The site on this mRNA interferase posed a problem of mixed chemistry. Aromatic and aliphatic side chains on its strands lay among acidic and basic residues and loops with exposed backbone, so a binder had to cover nonpolar surface while accommodating polar groups that would otherwise be satisfied by water. A nanobody against this site was varied one mutation at a time, and each variant was compared with the incumbent, the best design up to that point. All structures and binding effects described here were predicted by computation, and none was measured.

Target sequence: MIRRGEIYYADLSPVKGSEQGGIRPVLIIQNDIGNKFSPTVIVAAVTAKIQKAKLLTHVEVKSSKKGLNKNSVILLEQIRTIDKQRLTDRVTVLDKKVMKEVDNSLKISLSLVTF

Starting nanobody sequence: EVQVVESGGGLVQPGGSLRLSCAASGFSSSTIVRFMAWYRQAPGNQHERVAIISSSGKTRYRDSVKGRFTISRDNAKNTGYLQMNSLKSEDTAVYYCATIADGEDENEFGKEYWGQGTQVTVSS

Residues were numbered sequentially along each chain, without an antibody scheme. In the starting model, binder Arg34 and Phe35 in CDR1 lay against target Tyr9. The CDR2 loop met target Thr88 and Asp89, binder Arg49 and Arg60 paired with target Asp11, and CDR3 extended over the region around target Lys70.

Step 1 changed binder serine 55 to leucine in CDR2, and this was predicted to be an affinity-enhancing mutation. Serine had hydrogen-bonded to target Asp89 through both its side chain and its backbone, whereas leucine kept only the backbone bond. The hydroxyl therefore seemed dispensable, although no new contact explained the gain. Leu55 was carried forward.

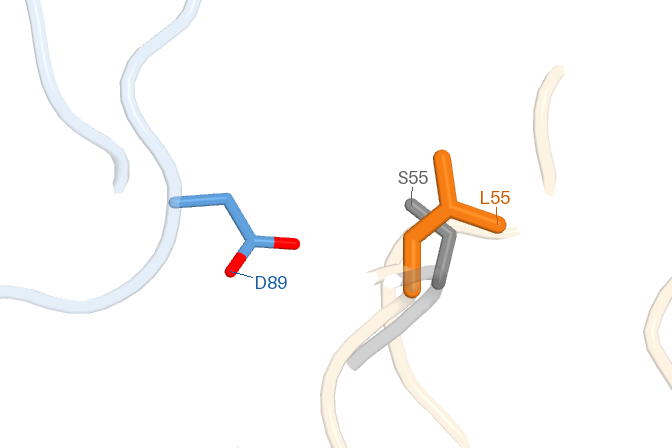
Serine 55 to leucine is shown beside target Asp89, with the old side chain in gray, the new one in orange and the target in blue. The close-ups each come from a single predicted structure, whose polar contacts are dashed; some don't hold up in repeat predictions, and the text doesn't count them.

In step 2, with arginine 60 changed to histidine in CDR2, the modelled affinity moved downward. Arginine had formed a salt bridge with target Asp11, despite lying near the positive charge of target Arg86. Histidine, shorter and mostly uncharged, made no lasting contact, and binder Ile100 also left target Ile23. The ion pair was probably worth more than any relief from repulsion, and Arg60 was kept.

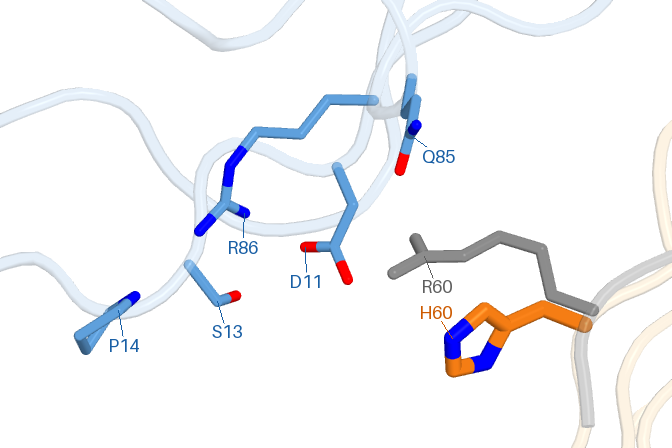
Arginine 60 to histidine is shown with target Asp11, Gln85 and Arg86.

According to the prediction for step 3, leucine 55 to lysine made the binder no better or worse at holding the target. Both residues made the same backbone hydrogen bond to target Asp89. Because a charged side chain served as well as a nonpolar one, the earlier gain was unlikely to reflect hydrophobicity alone. The incumbent retained leucine.

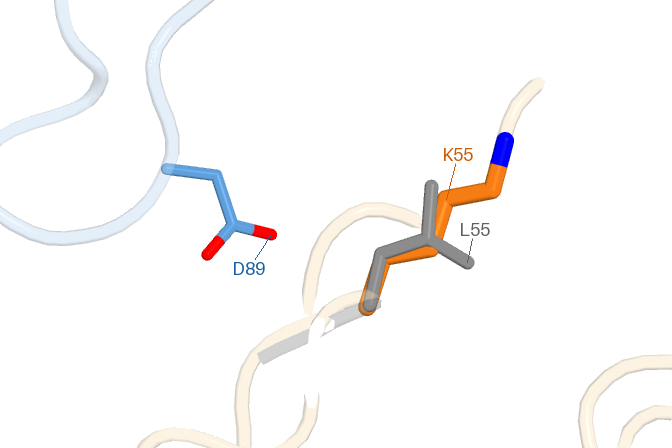
Leucine 55 to lysine is shown next to target Asp89.

Step 4, lysine 58 to glycine in CDR2, appeared to impair predicted binding severely. Lysine had rested against target Thr88, and glycine offered no stable replacement. Binder Arg60 moved away from target Arg86 and bonded to the backbone of target Leu87, while binder Asp102 lost its backbone bond to target Asn69. Lost packing and a more flexible loop were both plausible causes, and Lys58 stayed.

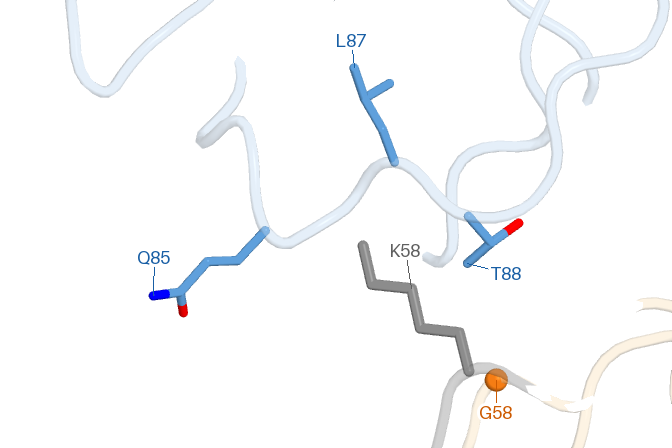
Lysine 58 to glycine is shown with target Gln85, Leu87 and Thr88.

In step 5, the binder with arginine 34 changed to tyrosine in CDR1 was predicted to underperform the incumbent by a wide margin. Arginine had lain against target Tyr9, a pairing in which a cation can interact favorably with an aromatic ring. The variant could not be placed reliably on the target, so the structural cause remained uncertain. It was discarded.

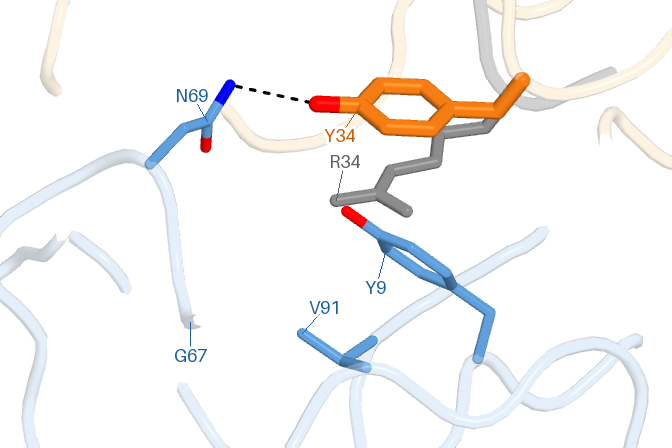
Arginine 34 to tyrosine is shown with target Tyr9, Asn69 and Val91.

Step 6 changed phenylalanine 109 to aspartate in CDR3, a strongly affinity-reducing mutation in the computed complex. The ring had nestled among target Pro25, Thr47, Ala48, Leu68, Lys70 and Ser72. Aspartate instead formed a salt bridge with target Arg24, touched Lys49, and hydrogen-bonded to Thr47 and the Ala48 backbone. Other hydrogen bonds rearranged, and binder Arg60 lost its salt bridge with target Asp11. The new polar contacts apparently could not repay the loss of a buried ring, so Phe109 was retained.

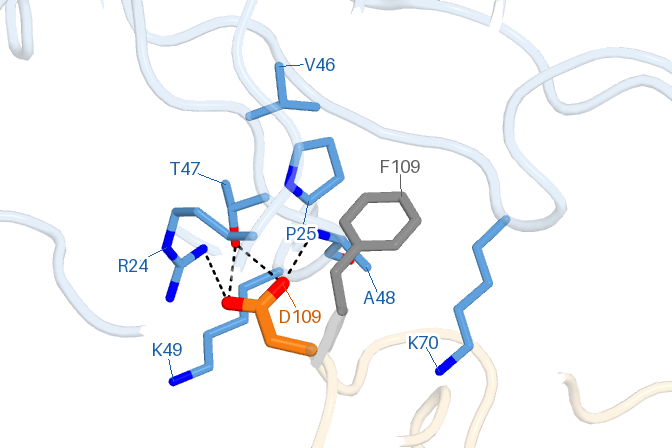
Phenylalanine 109 to aspartate is shown among target Arg24, Pro25, Thr47, Ala48 and Lys49.

With glycine 103 changed to aspartate in step 7, the predicted affinity did not move. This CDR3 position hydrogen-bonded to target Lys70 through its backbone in both designs, and binder Glu104 gained a similar bond. The added carboxylate formed no salt bridge with the lysine, which may explain its lack of effect. The incumbent was unchanged.

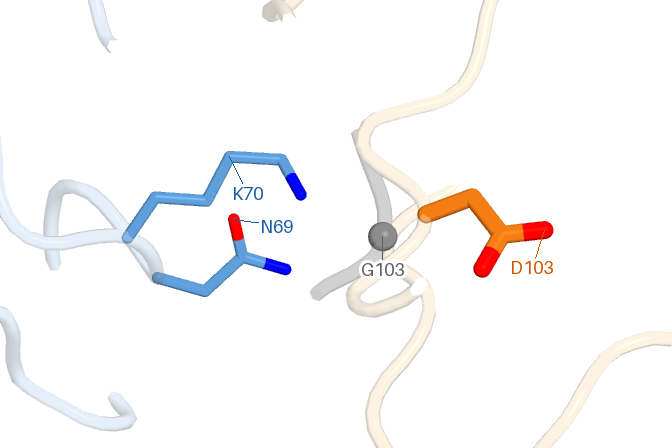
Glycine 103 to aspartate is shown near target Asn69 and Lys70.

The prediction for step 8 was that glutamate 108 to glycine in CDR3 made the binder worse at holding the target. In the incumbent, glutamate had leaned on target Thr47 and hydrogen-bonded to it and to the backbone of target Ala48. Glycine only grazed target Ala48 and Lys70. Removing the side chain probably loosened the loop beside binder Phe109, and the mutation was dropped.

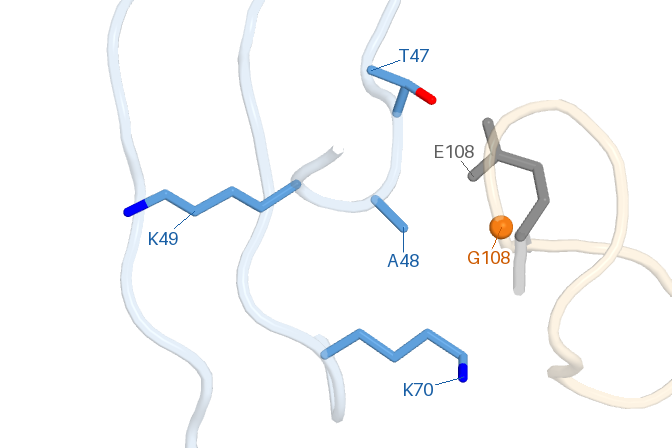
Glutamate 108 to glycine is shown with target Thr47, Ala48, Lys49 and Lys70.

Step 9, glycine 103 to serine, appeared to improve binding in the model. The backbone bond to target Lys70 persisted, and the differences lay elsewhere. Binder Tyr39 bonded to the backbone of target Gly21, binder Phe109 reached target Val46, and binder Glu112 met target Gln20. In exchange, hydrogen bonds were lost from binder Asp102 to target Tyr9 and Asn69, and from binder Glu108 to target Thr47. A small neutral side chain may have resettled CDR3 in a way that aspartate had not. Ser103 joined the incumbent.

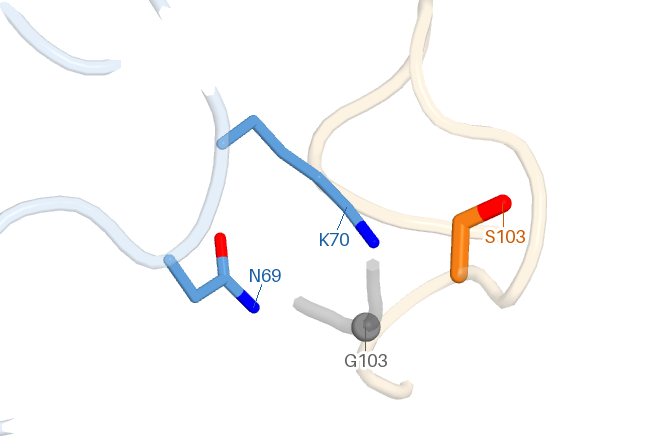
Glycine 103 to serine is shown near target Asn69 and Lys70.

In step 10, the binder with phenylalanine 109 changed to isoleucine fell far short of the incumbent in predicted binding. Isoleucine still touched target Pro25 and Ala48 but no longer packed against Val46, Thr47, Leu68 or Lys70. Taken with the aspartate result, this suggested that the patch required the breadth of a ring as well as nonpolar character. Phe109 again remained.

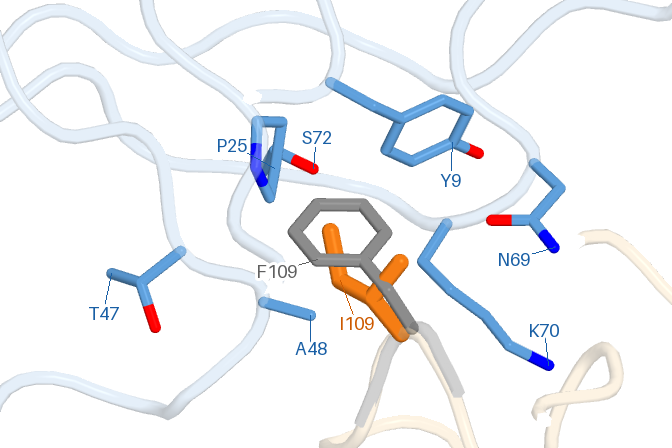
Phenylalanine 109 to isoleucine is shown among target Pro25, Thr47, Ala48 and Lys70.

Step 11 changed arginine 60 to glutamine, which was computed to be affinity-reducing. Glutamine hydrogen-bonded to the backbone of target Gln85 but gave up the packing and salt bridge with target Asp11. The contacts of binder Tyr39 and Glu112 also lapsed. As with histidine, a shorter polar residue seemed unable to replace the ion pair, and arginine was kept.

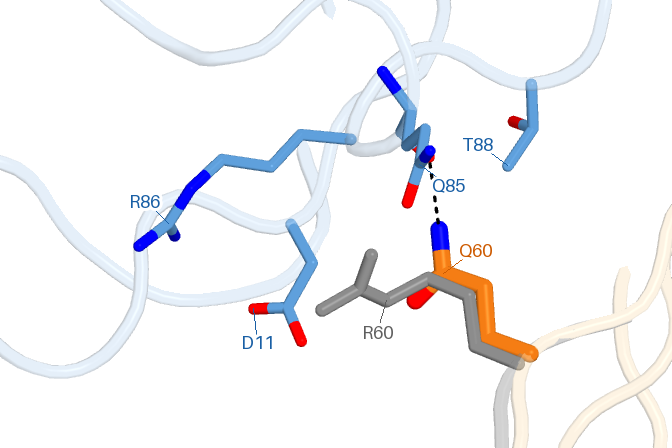
Arginine 60 to glutamine is shown with target Asp11, Gln85, Arg86 and Thr88.

Under serine 54 to threonine, the CDR2 mutation of step 12, the expected affinity declined. Threonine preserved the hydrogen bond to target Asp89 and added contact with target Thr88, but binder Tyr39 and Ile100 parted from target Gly21 and Ile23, respectively. The extra methyl group may have shifted the binder at a position with little spare room. Ser54 stayed.

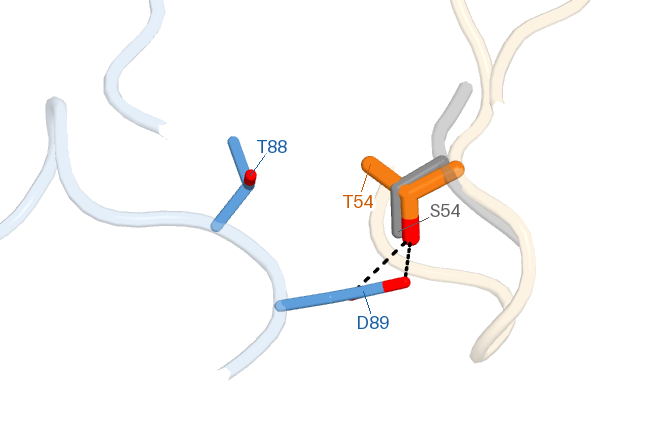
Serine 54 to threonine is shown beside target Thr88 and Asp89.

In step 13, glutamate 112 to threonine in CDR3 was predicted to leave the binder about equally able to hold the target. Glutamate had rested on target Gln20, which threonine merely brushed. The Tyr39 and Ile100 contacts of the binder disappeared here too, so their loss alone was unlikely to explain the preceding result. The mutation was not adopted.

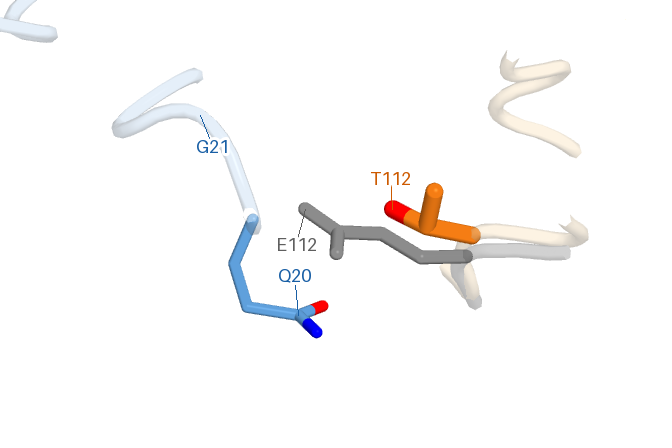
Glutamate 112 to threonine is shown with target Gln20 and Gly21.

Step 14, serine 54 to arginine, appeared to weaken modelled binding greatly. Serine had hydrogen-bonded to target Asp89, and although arginine could in principle pair with that carboxylate, no dependable bound arrangement emerged. Its contacts could not be interpreted, but the outcome was consistent with the size limit suggested by threonine. Serine was retained.

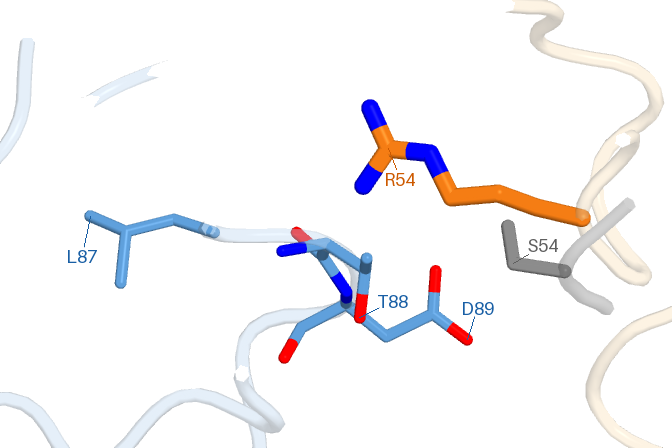
Serine 54 to arginine is shown with target Leu87, Thr88 and Asp89.

In step 15, the binder with glutamate 106 changed to aspartate matched the incumbent in predicted affinity. Either residue at this CDR3 position only skimmed target Ala48 and Lys70, although binder Asp105 gained a backbone bond to that lysine. Shortening a peripheral side chain while preserving its charge presumably altered little, and the incumbent stood.

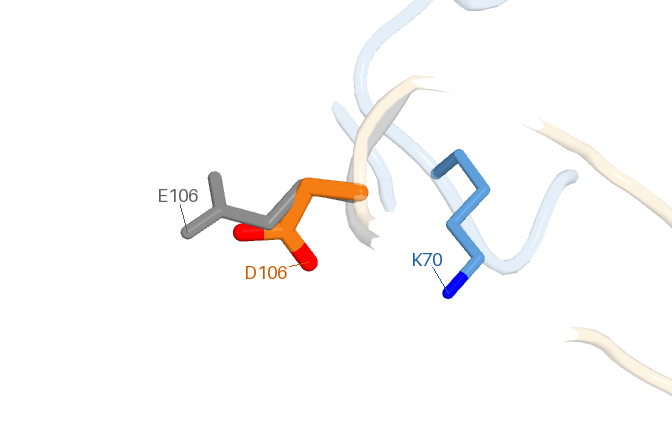
Glutamate 106 to aspartate is shown near target Lys70.

Step 16 changed aspartate 105 to serine in CDR3, an affinity-neutral mutation according to the calculation. Aspartate had made only glancing contact with target Lys70. Serine bonded to it through the backbone, while binder Tyr39 lost its bond to target Gly21. The negative charge seemed unnecessary here, but the variant offered no advantage and was set aside.

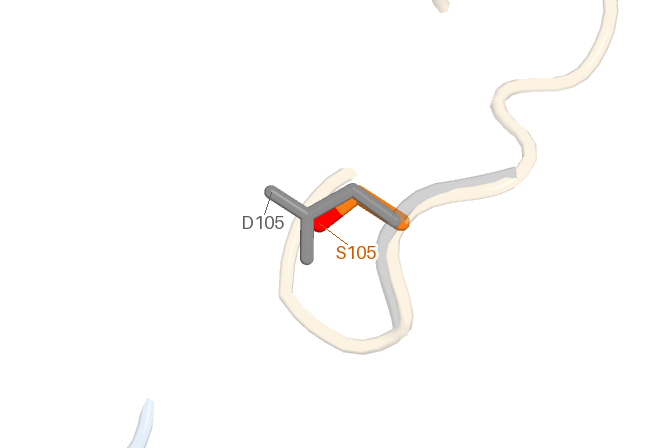
Aspartate 105 to serine is shown with no target residue near enough to be drawn.

With glycine 110 changed to phenylalanine in step 17, the computed affinity moved upward. Glycine had made no persistent contact from this CDR3 position, whereas the ring settled against target Tyr9 and Ile23. Binder Ile100 lost contact with that isoleucine, and binder Tyr39 lost its bond to target Gly21. Covering aromatic and aliphatic strand surface probably outweighed these losses. Phe110 was carried forward.

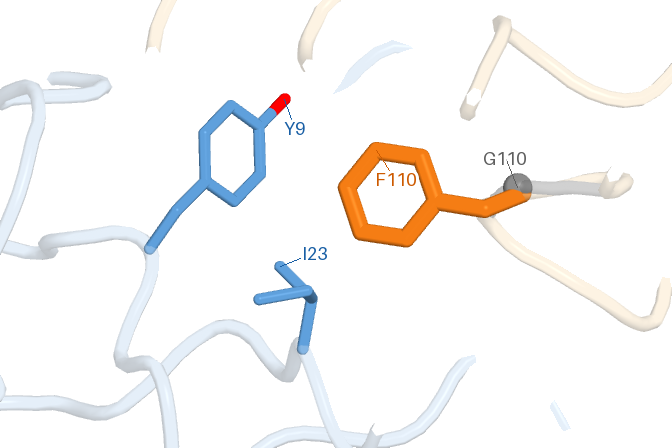
Glycine 110 to phenylalanine is shown with target Tyr9 and Ile23.

According to the prediction for step 18, phenylalanine 110 to tyrosine left the binder less able to hold the target. Tyrosine remained against target Ile23 but lost the contact with target Tyr9. Its hydroxyl gained no hydrogen bond to the target and may have displaced the ring or been costly to remove from water. Phenylalanine was kept.

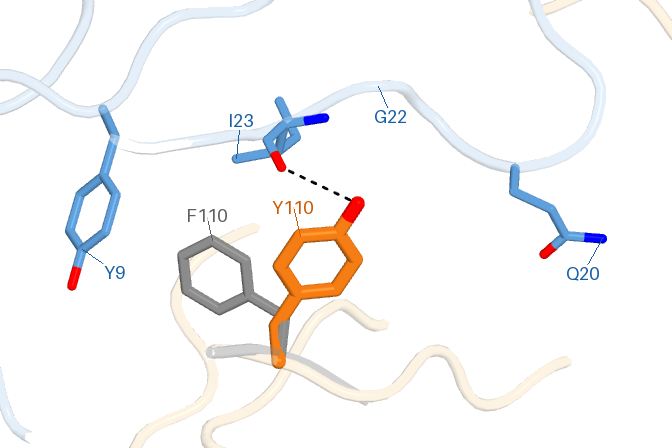
Phenylalanine 110 to tyrosine is shown with target Tyr9, Gln20, Gly22 and Ile23.

Step 19, serine 56 to lysine in CDR2, appeared to have no effect on predicted binding. Lysine kept the backbone bond to target Asp89 and replaced the side-chain hydrogen bond with packing, without forming a salt bridge. Binder Lys58 also gained a bond to the backbone of target Leu87. These exchanges seemed to balance, and Ser56 remained.

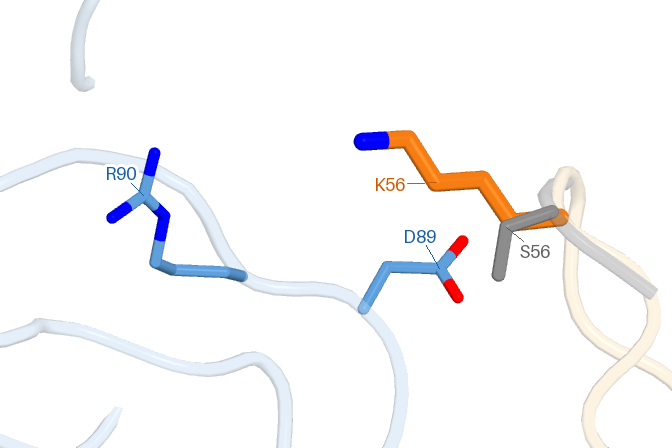
Serine 56 to lysine is shown beside target Asp89 and Arg90.

The best design overall combined serine 55 to leucine, glycine 103 to serine and glycine 110 to phenylalanine. It was predicted to bind far better than the starting nanobody, and its interface was modelled with confidence.

Final nanobody sequence: EVQVVESGGGLVQPGGSLRLSCAASGFSSSTIVRFMAWYRQAPGNQHERVAIISLSGKTRYRDSVKGRFTISRDNAKNTGYLQMNSLKSEDTAVYYCATIADSEDENEFFKEYWGQGTQVTVSS

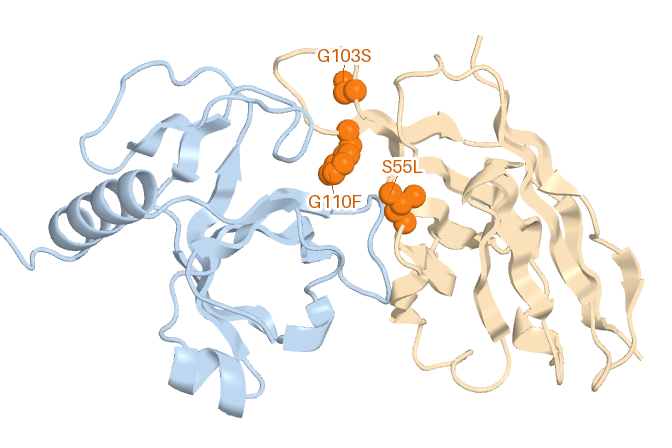
The whole final complex is shown with the target in pale blue, the binder in pale orange and the side chains that differ from the start as orange spheres.

Taken together, the predictions favored adjacent phenylalanines in CDR3. Binder Phe109 covered the patch around target Pro25, Val46 and Leu68, and binder Phe110 joined Phe35 on target Tyr9 and Ile23. Around this core they favored a long cation at binder position 60 to pair with target Asp11, lysine at 58 to lie along target Thr88, and a small hydrogen-bond donor at 54 facing target Asp89. Binder Arg34 and Glu108 were also preferred to the replacements tried, although neither held a steady contact in the final model. Binder Phe35, Arg49 and Ile52 belonged to the interface but were never varied.

Where the binder bonded through its backbone, there was more latitude. Leucine or lysine served at position 55 and serine or lysine at 56, while serine was preferred at 103. Positions 105, 106 and 112 tolerated the substitutions tested. The predictions argued against enlarging residue 54, reducing 58 or 108 to glycine, removing the charge at 60, placing tyrosine at 34 or 110, and exchanging the ring at 109 for an acidic or smaller aliphatic side chain.